# Minibinder design against a Bacteroidota RNA polymerase sigma-70 factor

Target sequence: MSNNYDMGKIRNGNEVEFRKLVDEHMDYIYITAFRITANEDDARDIVQDTFMKVWEKRKIIKSGNSIKAYISRIAVNKCYDLLRMKRHRYYMEIDNQRAVLNEITGSERADYMLNKNETLSILKTLARELSPRQRIVFTMIEIEELSHDEVSEITGMSKTSIKSNLRHAKVKVEEKIRNYLNQEL

Starting binder: MNLEIIFLLDLIFLIMYFFLPDEDDIEEFKKELEDFKENGIDSDDAGEKLRKIVKKVKDNYKKYKKSQ

Structure prediction before any mutation:
């Protein structure tokens, strides 16, 4: 809620004060990036790149604006770029990994509903089926409970585009979860 | 911070959100999840608490299926 750091000192190059900013926001940015990318290493890279960018641009960060929204915009843009780049590579790797996963997990679905491995598998499948914008909007609105105005500010999307992407994402997510649960119950 | 647990809780919330029939029950369940995030993850009985939450999700989905 209240910040424990001074943006004026950060603008002037105070690294100790900048570390306080990182400490205040790092967990949120990491969790958001992980929710969007479904990859722990990618989320770590995005956090590092995000705060490097915040430091590089420190002199132009305006006072009075939400610093959390500013940091989030940088992180979400990096997530978006990564998802776009990986969508082509993702296609190729998912096809190969699906064959391997089918070999490993074919008979073991009964008791691992909502366990760690199955949760990660559902997330990776959704990342394949949702467009990057659908993934970002669903994460921020339905999981992180940001308002449409907040998401528009962070992503630059119109509210109409946010609404459309959210609707499509909800249908895909609900269908995938329903199909999974019907197989387990 | 354990990302896998955070993710599991996100999925659990989504299942209840999509398939829980009563809005008041959703809010009660949401409070239970938030309490687990704040207090239960680091407790000695975290695994038992998580299993109870998962059981509620399974039971609720069975009710939802019967009403369909």

All structures and effects of sequence changes described here are computed predictions, not measurements.

## 1. Asp10Thr

The sequence containing Asp10Thr is predicted to bind the target much more loosely. Asp10, in the binder's first helix, forms a salt bridge with target Arg35, and without it the model cannot place the binder reliably. Threonine is short and uncharged, so the lost charge pair is the likely cause. The starting binder remains the parent sequence, the best so far, on which each round builds.

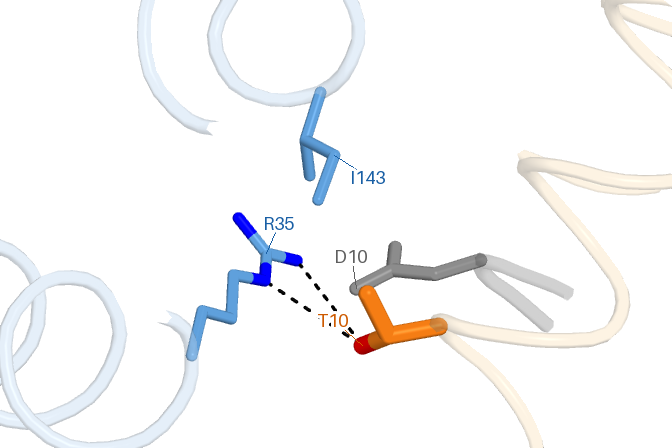
Asp10Thr with target Arg35 and Ile143, showing the old side chain in gray, the new one in orange and target residues in blue. These views use one predicted model apiece and draw its polar contacts as dashes; a bond that most other predictions lack is treated as absent in the text.

## 2. Leu3Met and Leu11Asn

Given Leu3Met and Leu11Asn, the binder is predicted to bind worse, and its pose becomes uncertain. In the parent sequence, Leu3 rests against target Tyr30, Phe34 and Glu40, while Leu11 meets target Leu114, Thr119, Ile122 and Ile177. A polar asparagine seems poorly suited to that largely hydrophobic patch, but the swaps' effects cannot be separated. Neither is kept.

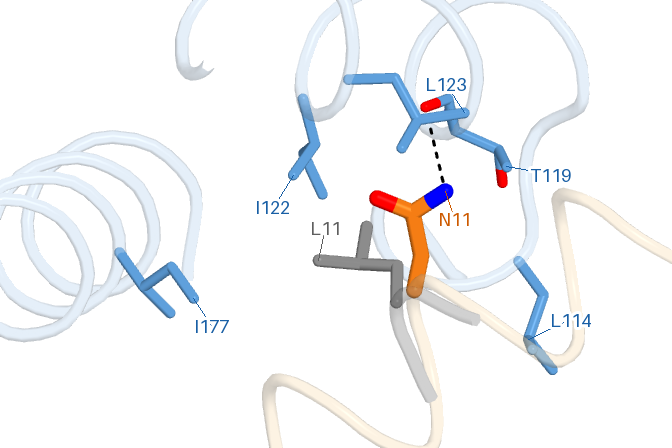
Leu11Asn with target Leu114, Thr119, Ile122, Leu123 and Ile177.

## 3. Phe7Val and Leu11Ile

Per the model, Phe7Val with Leu11Ile probably leaves recognition of the target intact. Val7 still reaches target Phe34 and Leu123 but gives up Leu120. Ile11 holds target Thr119 and Ile122 while losing Leu114 and Ile177, and binder Leu3 picks up target Ile31. Both sites appear to tolerate branched hydrophobic side chains. The parent sequence stays.

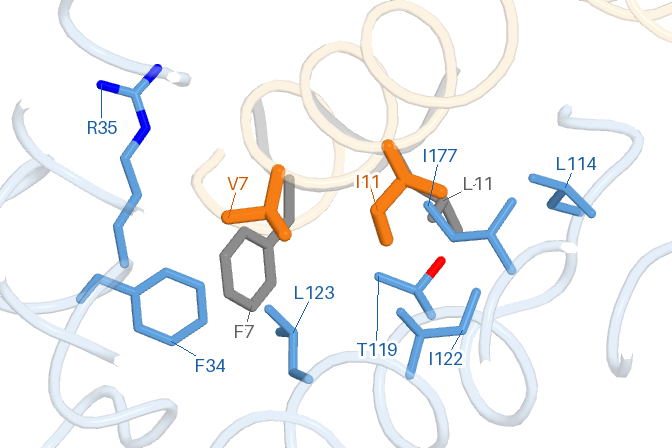
Phe7Val and Leu11Ile with target Phe34, Leu114, Thr119, Ile122, Leu123 and Ile177.

## 4. Leu3Val and Phe18Arg

The sequence containing Leu3Val and Phe18Arg is expected to bind far more loosely, and no dependable pose emerges. Valine shortens the side chain facing target Tyr30 and Phe34. Arginine puts a charge where the ring of Phe18 lay against target Val173, Glu174 and Ile177, which could be costly even with a glutamate nearby. Either swap may contribute, and both are dropped.

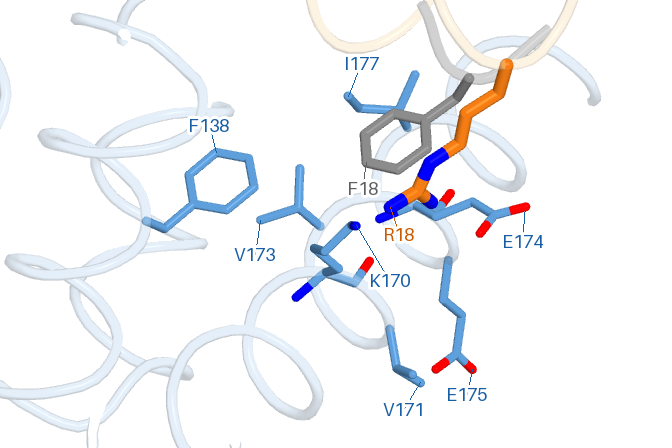
Phe18Arg, laid onto the parent sequence's pose, with target Phe138, Lys170, Val173, Glu174 and Ile177.

## 5. Ile6Arg

With Ile6Arg, the binder is expected to bind worse. Ile6 makes a hydrophobic contact with target Ile31, and the variant has no trustworthy placement. Arginine probably covers that surface poorly, and it may also be repelled by nearby target Arg35. Ile6 stays.

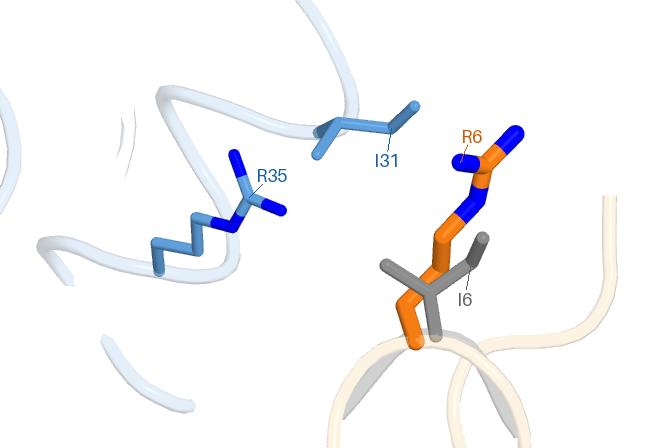
Ile6Arg with target Ile31 and Arg35.

## 6. Met1Pro

According to the model, Met1Pro probably enhances recognition. At the binder's N-terminus, Met1 touches target Asp27 and Ile31, whereas the compact proline ring lies against target Tyr30 and Ile31. Proline often stacks well on aromatic rings, which may help here.

The pose also shifts. Binder Leu11 and Lys58 reach target Tyr180, and binder Lys65 hydrogen-bonds to target Asn182. Meanwhile, binder Phe7, Leu11 and Phe18 lose target Phe34, Ile177 and Val173, respectively. The gain may therefore not be purely local. This variant becomes the parent sequence.

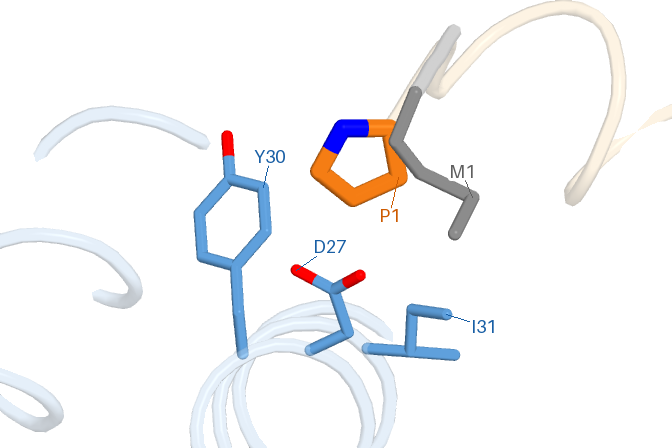
Met1Pro with target Asp27, Tyr30 and Ile31.

## 7. Phe18Met

The sequence containing Phe18Met binds more tightly in the prediction. In the shifted pose, Phe18 contacts target Phe138, Lys170 and Glu174. Methionine keeps Phe138 and Glu174 and trades Lys170 for Val173. Its flexible, nonpolar chain plausibly fits this hydrophobic spot better than a rigid ring does. The swap is carried forward.

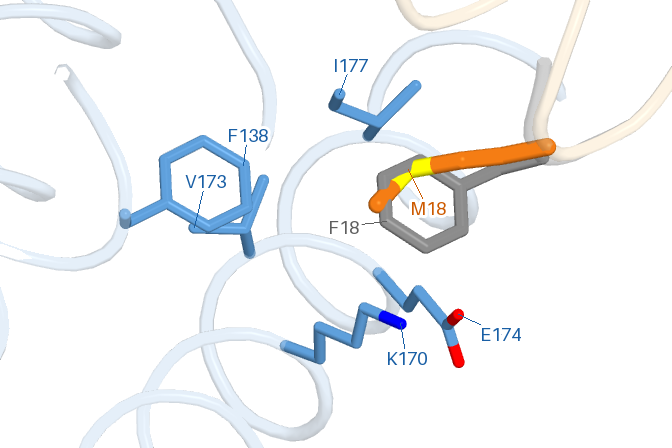
Phe18Met with target Phe138, Lys170, Val173, Glu174 and Ile177.

## 8. Ala46Gly

If the binder is given Ala46Gly, it is predicted to bind much worse. Position 46, in the third helix, has no lasting target contact with either residue, yet the pose moves. Binder Leu11, Leu14 and Phe19 lose target Tyr180, Ile177 and Glu174, respectively. Binder Met18 gains target Ile177, but binder Glu4 approaches the like charge of target Glu40. Glycine tends to destabilize helices, so the damage may travel through the binder's fold. Ala46 stays.

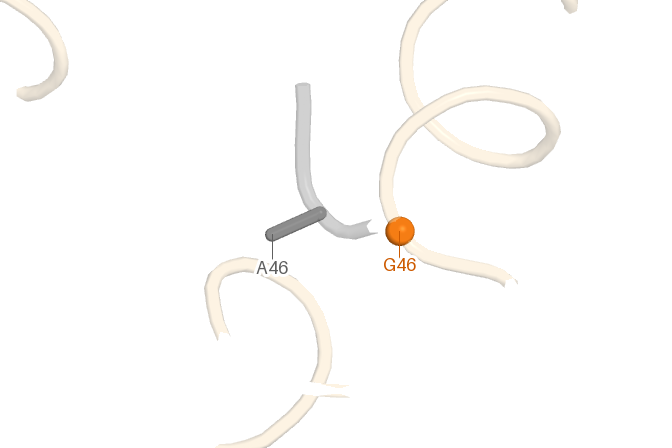
Ala46Gly, with the old binder laid onto the new pose and no target residue close enough to draw.

## 9. Phe7Val, Leu8Ala, Leu11Ile and Val54Leu

Per the model, combining Phe7Val, Leu8Ala, Leu11Ile and Val54Leu probably improves recognition. Val7 retains target Thr119 and Leu123 and exchanges Ile122 for Phe34 and Leu120. Ile11 moves from target Tyr180 to Thr119 and Ile122. Ala8 grazes target Thr119, where Leu8 had no steady partner. In the third helix, Leu54 adds glancing contact with target Glu118 and Thr119 to Val54's light touch on Tyr180, and binder Lys58 gains a hydrogen bond to target Tyr180.

Smaller side chains may let the first helix sit more snugly. However, Phe7Val with Leu11Ile was neutral on the earlier background of round 3, and no single swap can take the credit. All four enter the parent sequence.

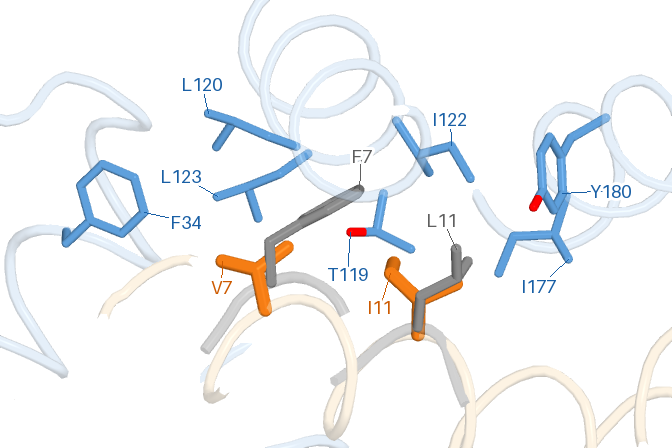
Phe7Val and Leu11Ile with target Phe34, Thr119, Leu120, Ile122, Leu123 and Tyr180.

## 10. Ile12Ser and Tyr17Asn

The sequence containing Ile12Ser and Tyr17Asn is computed to bind more loosely. Neither original residue steadily touches the target, and of the new ones only Asn17 brushes it, at Glu142. Elsewhere, binder Leu14 and Phe19 both lose target Ile177, and Phe19 loses target Glu174. New contacts from binder Ala8 to target Lys116 and Thr119, and from Leu14 to target Ile143, apparently do not compensate. These small polar residues may support the first helix less well. Both are discarded.

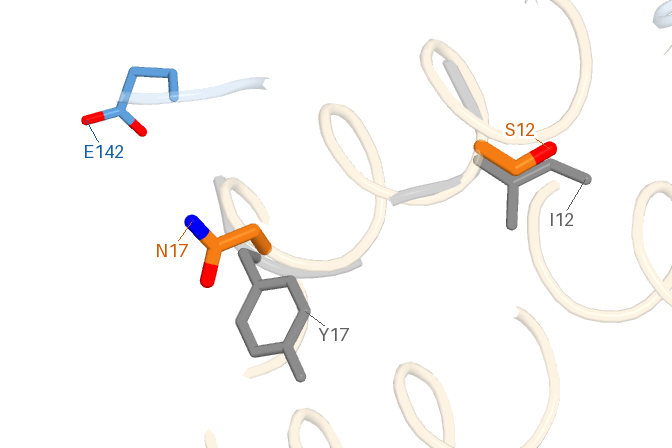
Tyr17Asn and Ile12Ser with target Glu142.

## 11. Gly47Leu

Given Gly47Leu, the binder is expected to bind no differently. This third-helix position stays clear of the target before and after, and the only new contact is between binder Ala8 and target Thr119. The parent sequence keeps Gly47.

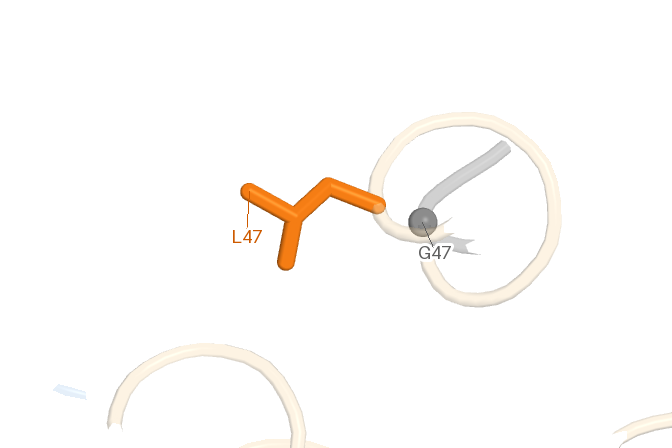
Gly47Leu, with no target residue near enough to show.

## 12. Ile41Met

In the model, Ile41Met probably leaves recognition unchanged. It exchanges one hydrophobic residue for another in a binder loop, and neither engages the target steadily. The swap is not adopted.

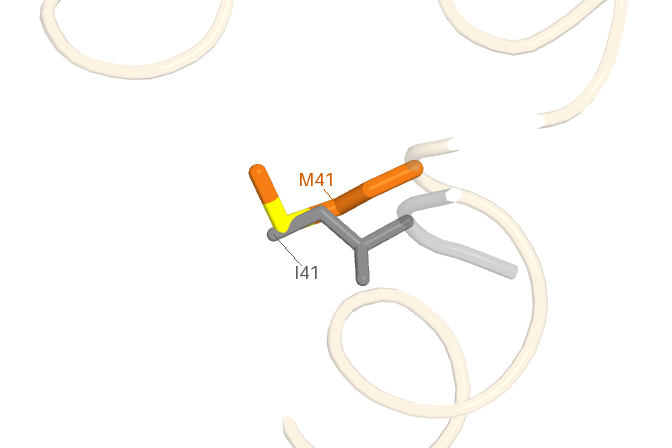
Ile41Met, with no target residue within drawing range.

## 13. Pro1Leu, Asp10Leu, Phe19Asn and Lys62Glu

The sequence containing Pro1Leu, Asp10Leu, Phe19Asn and Lys62Glu is predicted to bind far more loosely, and its position on the target is unresolved. It removes the proline beside target Asp27, Tyr30 and Ile31, along with the salt bridge to target Arg35. It puts a small polar group where Phe19 covered target Glu174, Ile177, Arg178 and Leu181. It also reverses the charge at binder position 62, which skims target Glu184 and Leu185. Round 1 suggests that losing Asp10 could be enough, but blame cannot be divided. None of the swaps is kept.

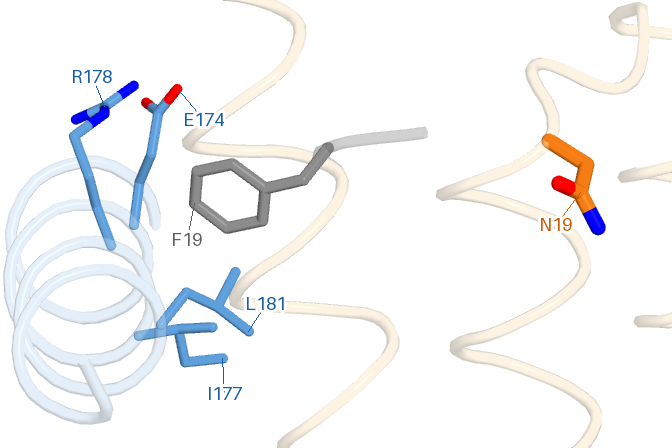
Phe19Asn, laid onto the parent sequence's pose, with target Glu174, Ile177, Arg178 and Leu181.

## 14. Leu3Val and Ile15Val

With Leu3Val and Ile15Val, the binder is predicted to bind worse. Both positions keep their partners: target Tyr30, Phe34 and Glu40 for Val3, and target Leu181 for Val15. However, binder Leu14 loses target Ile177, and binder Lys58 loses its salt bridge to target Glu118. The shorter side chains may fill their sites less fully, though neither is tested alone. The parent sequence is unchanged.

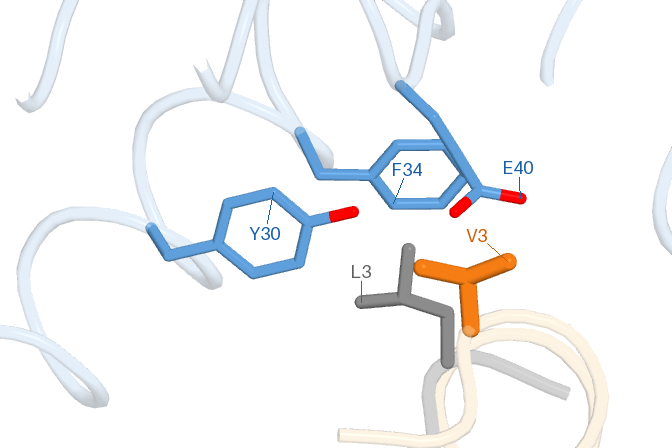
Leu3Val with target Tyr30, Phe34 and Glu40.

## 15. Lys55Asp

Per the model, Lys55Asp probably preserves recognition of the target. The charge reversal falls at a third-helix position with no steady target contact. Binder Arg51 gains a salt bridge with target Glu118, and binder Ala8 meets target Thr119, without evident benefit. Lys55 stays.

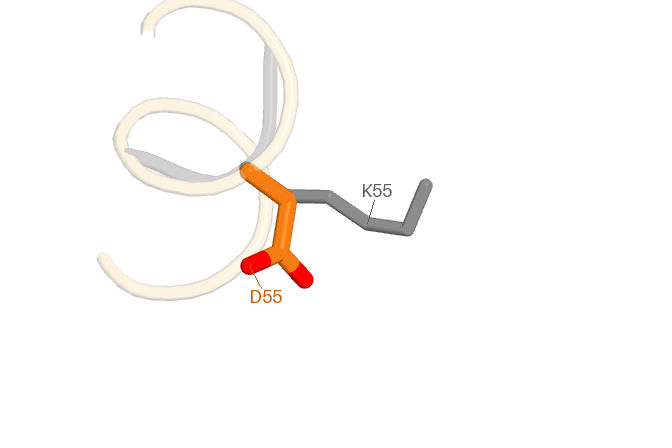
Lys55Asp, with no target residue close enough to appear.

## 16. Lys37Ile and Asn60Gln

The sequence containing Lys37Ile and Asn60Gln is expected to bind more tightly. Position 37 lies in the second helix and position 60 in the third. Neither steadily touches the target before or after, so contacts do not explain the gain. Both swaps are carried forward.

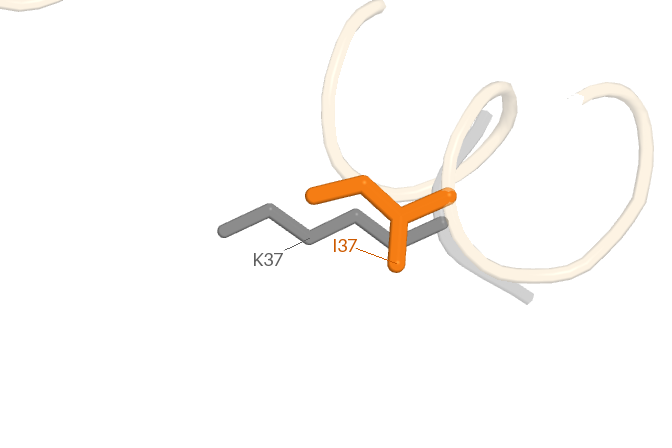
Lys37Ile, with no target residue near enough to draw.

## What the predictions favor

The round 16 variant is the best overall, with a confidently modelled interface and far better predicted binding than the starting binder.

Final binder: PNLEIIVALDIIFLIMYMFLPDEDDIEEFKKELEDFIENGIDSDDAGEKLRKILKKVKDQYKKYKKSQ

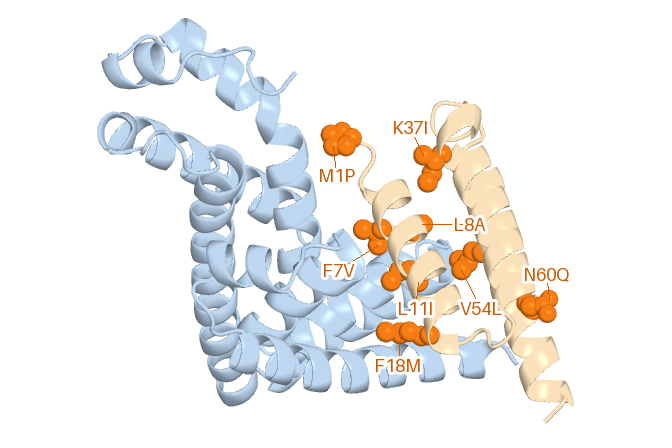
The final complex, with the target in pale blue, the binder in pale orange and side chains that differ from the start as orange spheres.

The predictions favor a mostly hydrophobic face along the binder's first helix. At one end, Pro1, Leu3 and Ile6 cover the target patch around Tyr30, Ile31 and Phe34. In the middle, modest aliphatic side chains, Val7, Ala8 and Ile11, suit the target stretch from Thr119 to Leu123. Further along, Leu14, Ile15, a flexible Met18 and an aromatic Phe19 cover target Phe138, Val173, Ile177 and Leu181.

Within that face, the model favors an acidic residue at binder position 10, opposite target Arg35. The third helix adds support: Lys58 pairs with target Glu118 and Glu184 and hydrogen-bonds to target Tyr180, while Tyr61 hydrogen-bonds to target Asn182.

The clearest changes to avoid are removing the charge of binder Asp10, placing arginine at position 6 and placing glycine at position 46. Polar or charged residues at binder positions 11, 12, 17, 18 and 19, and valine at 3 or 15, also look unfavorable, although that evidence comes only from combined swaps.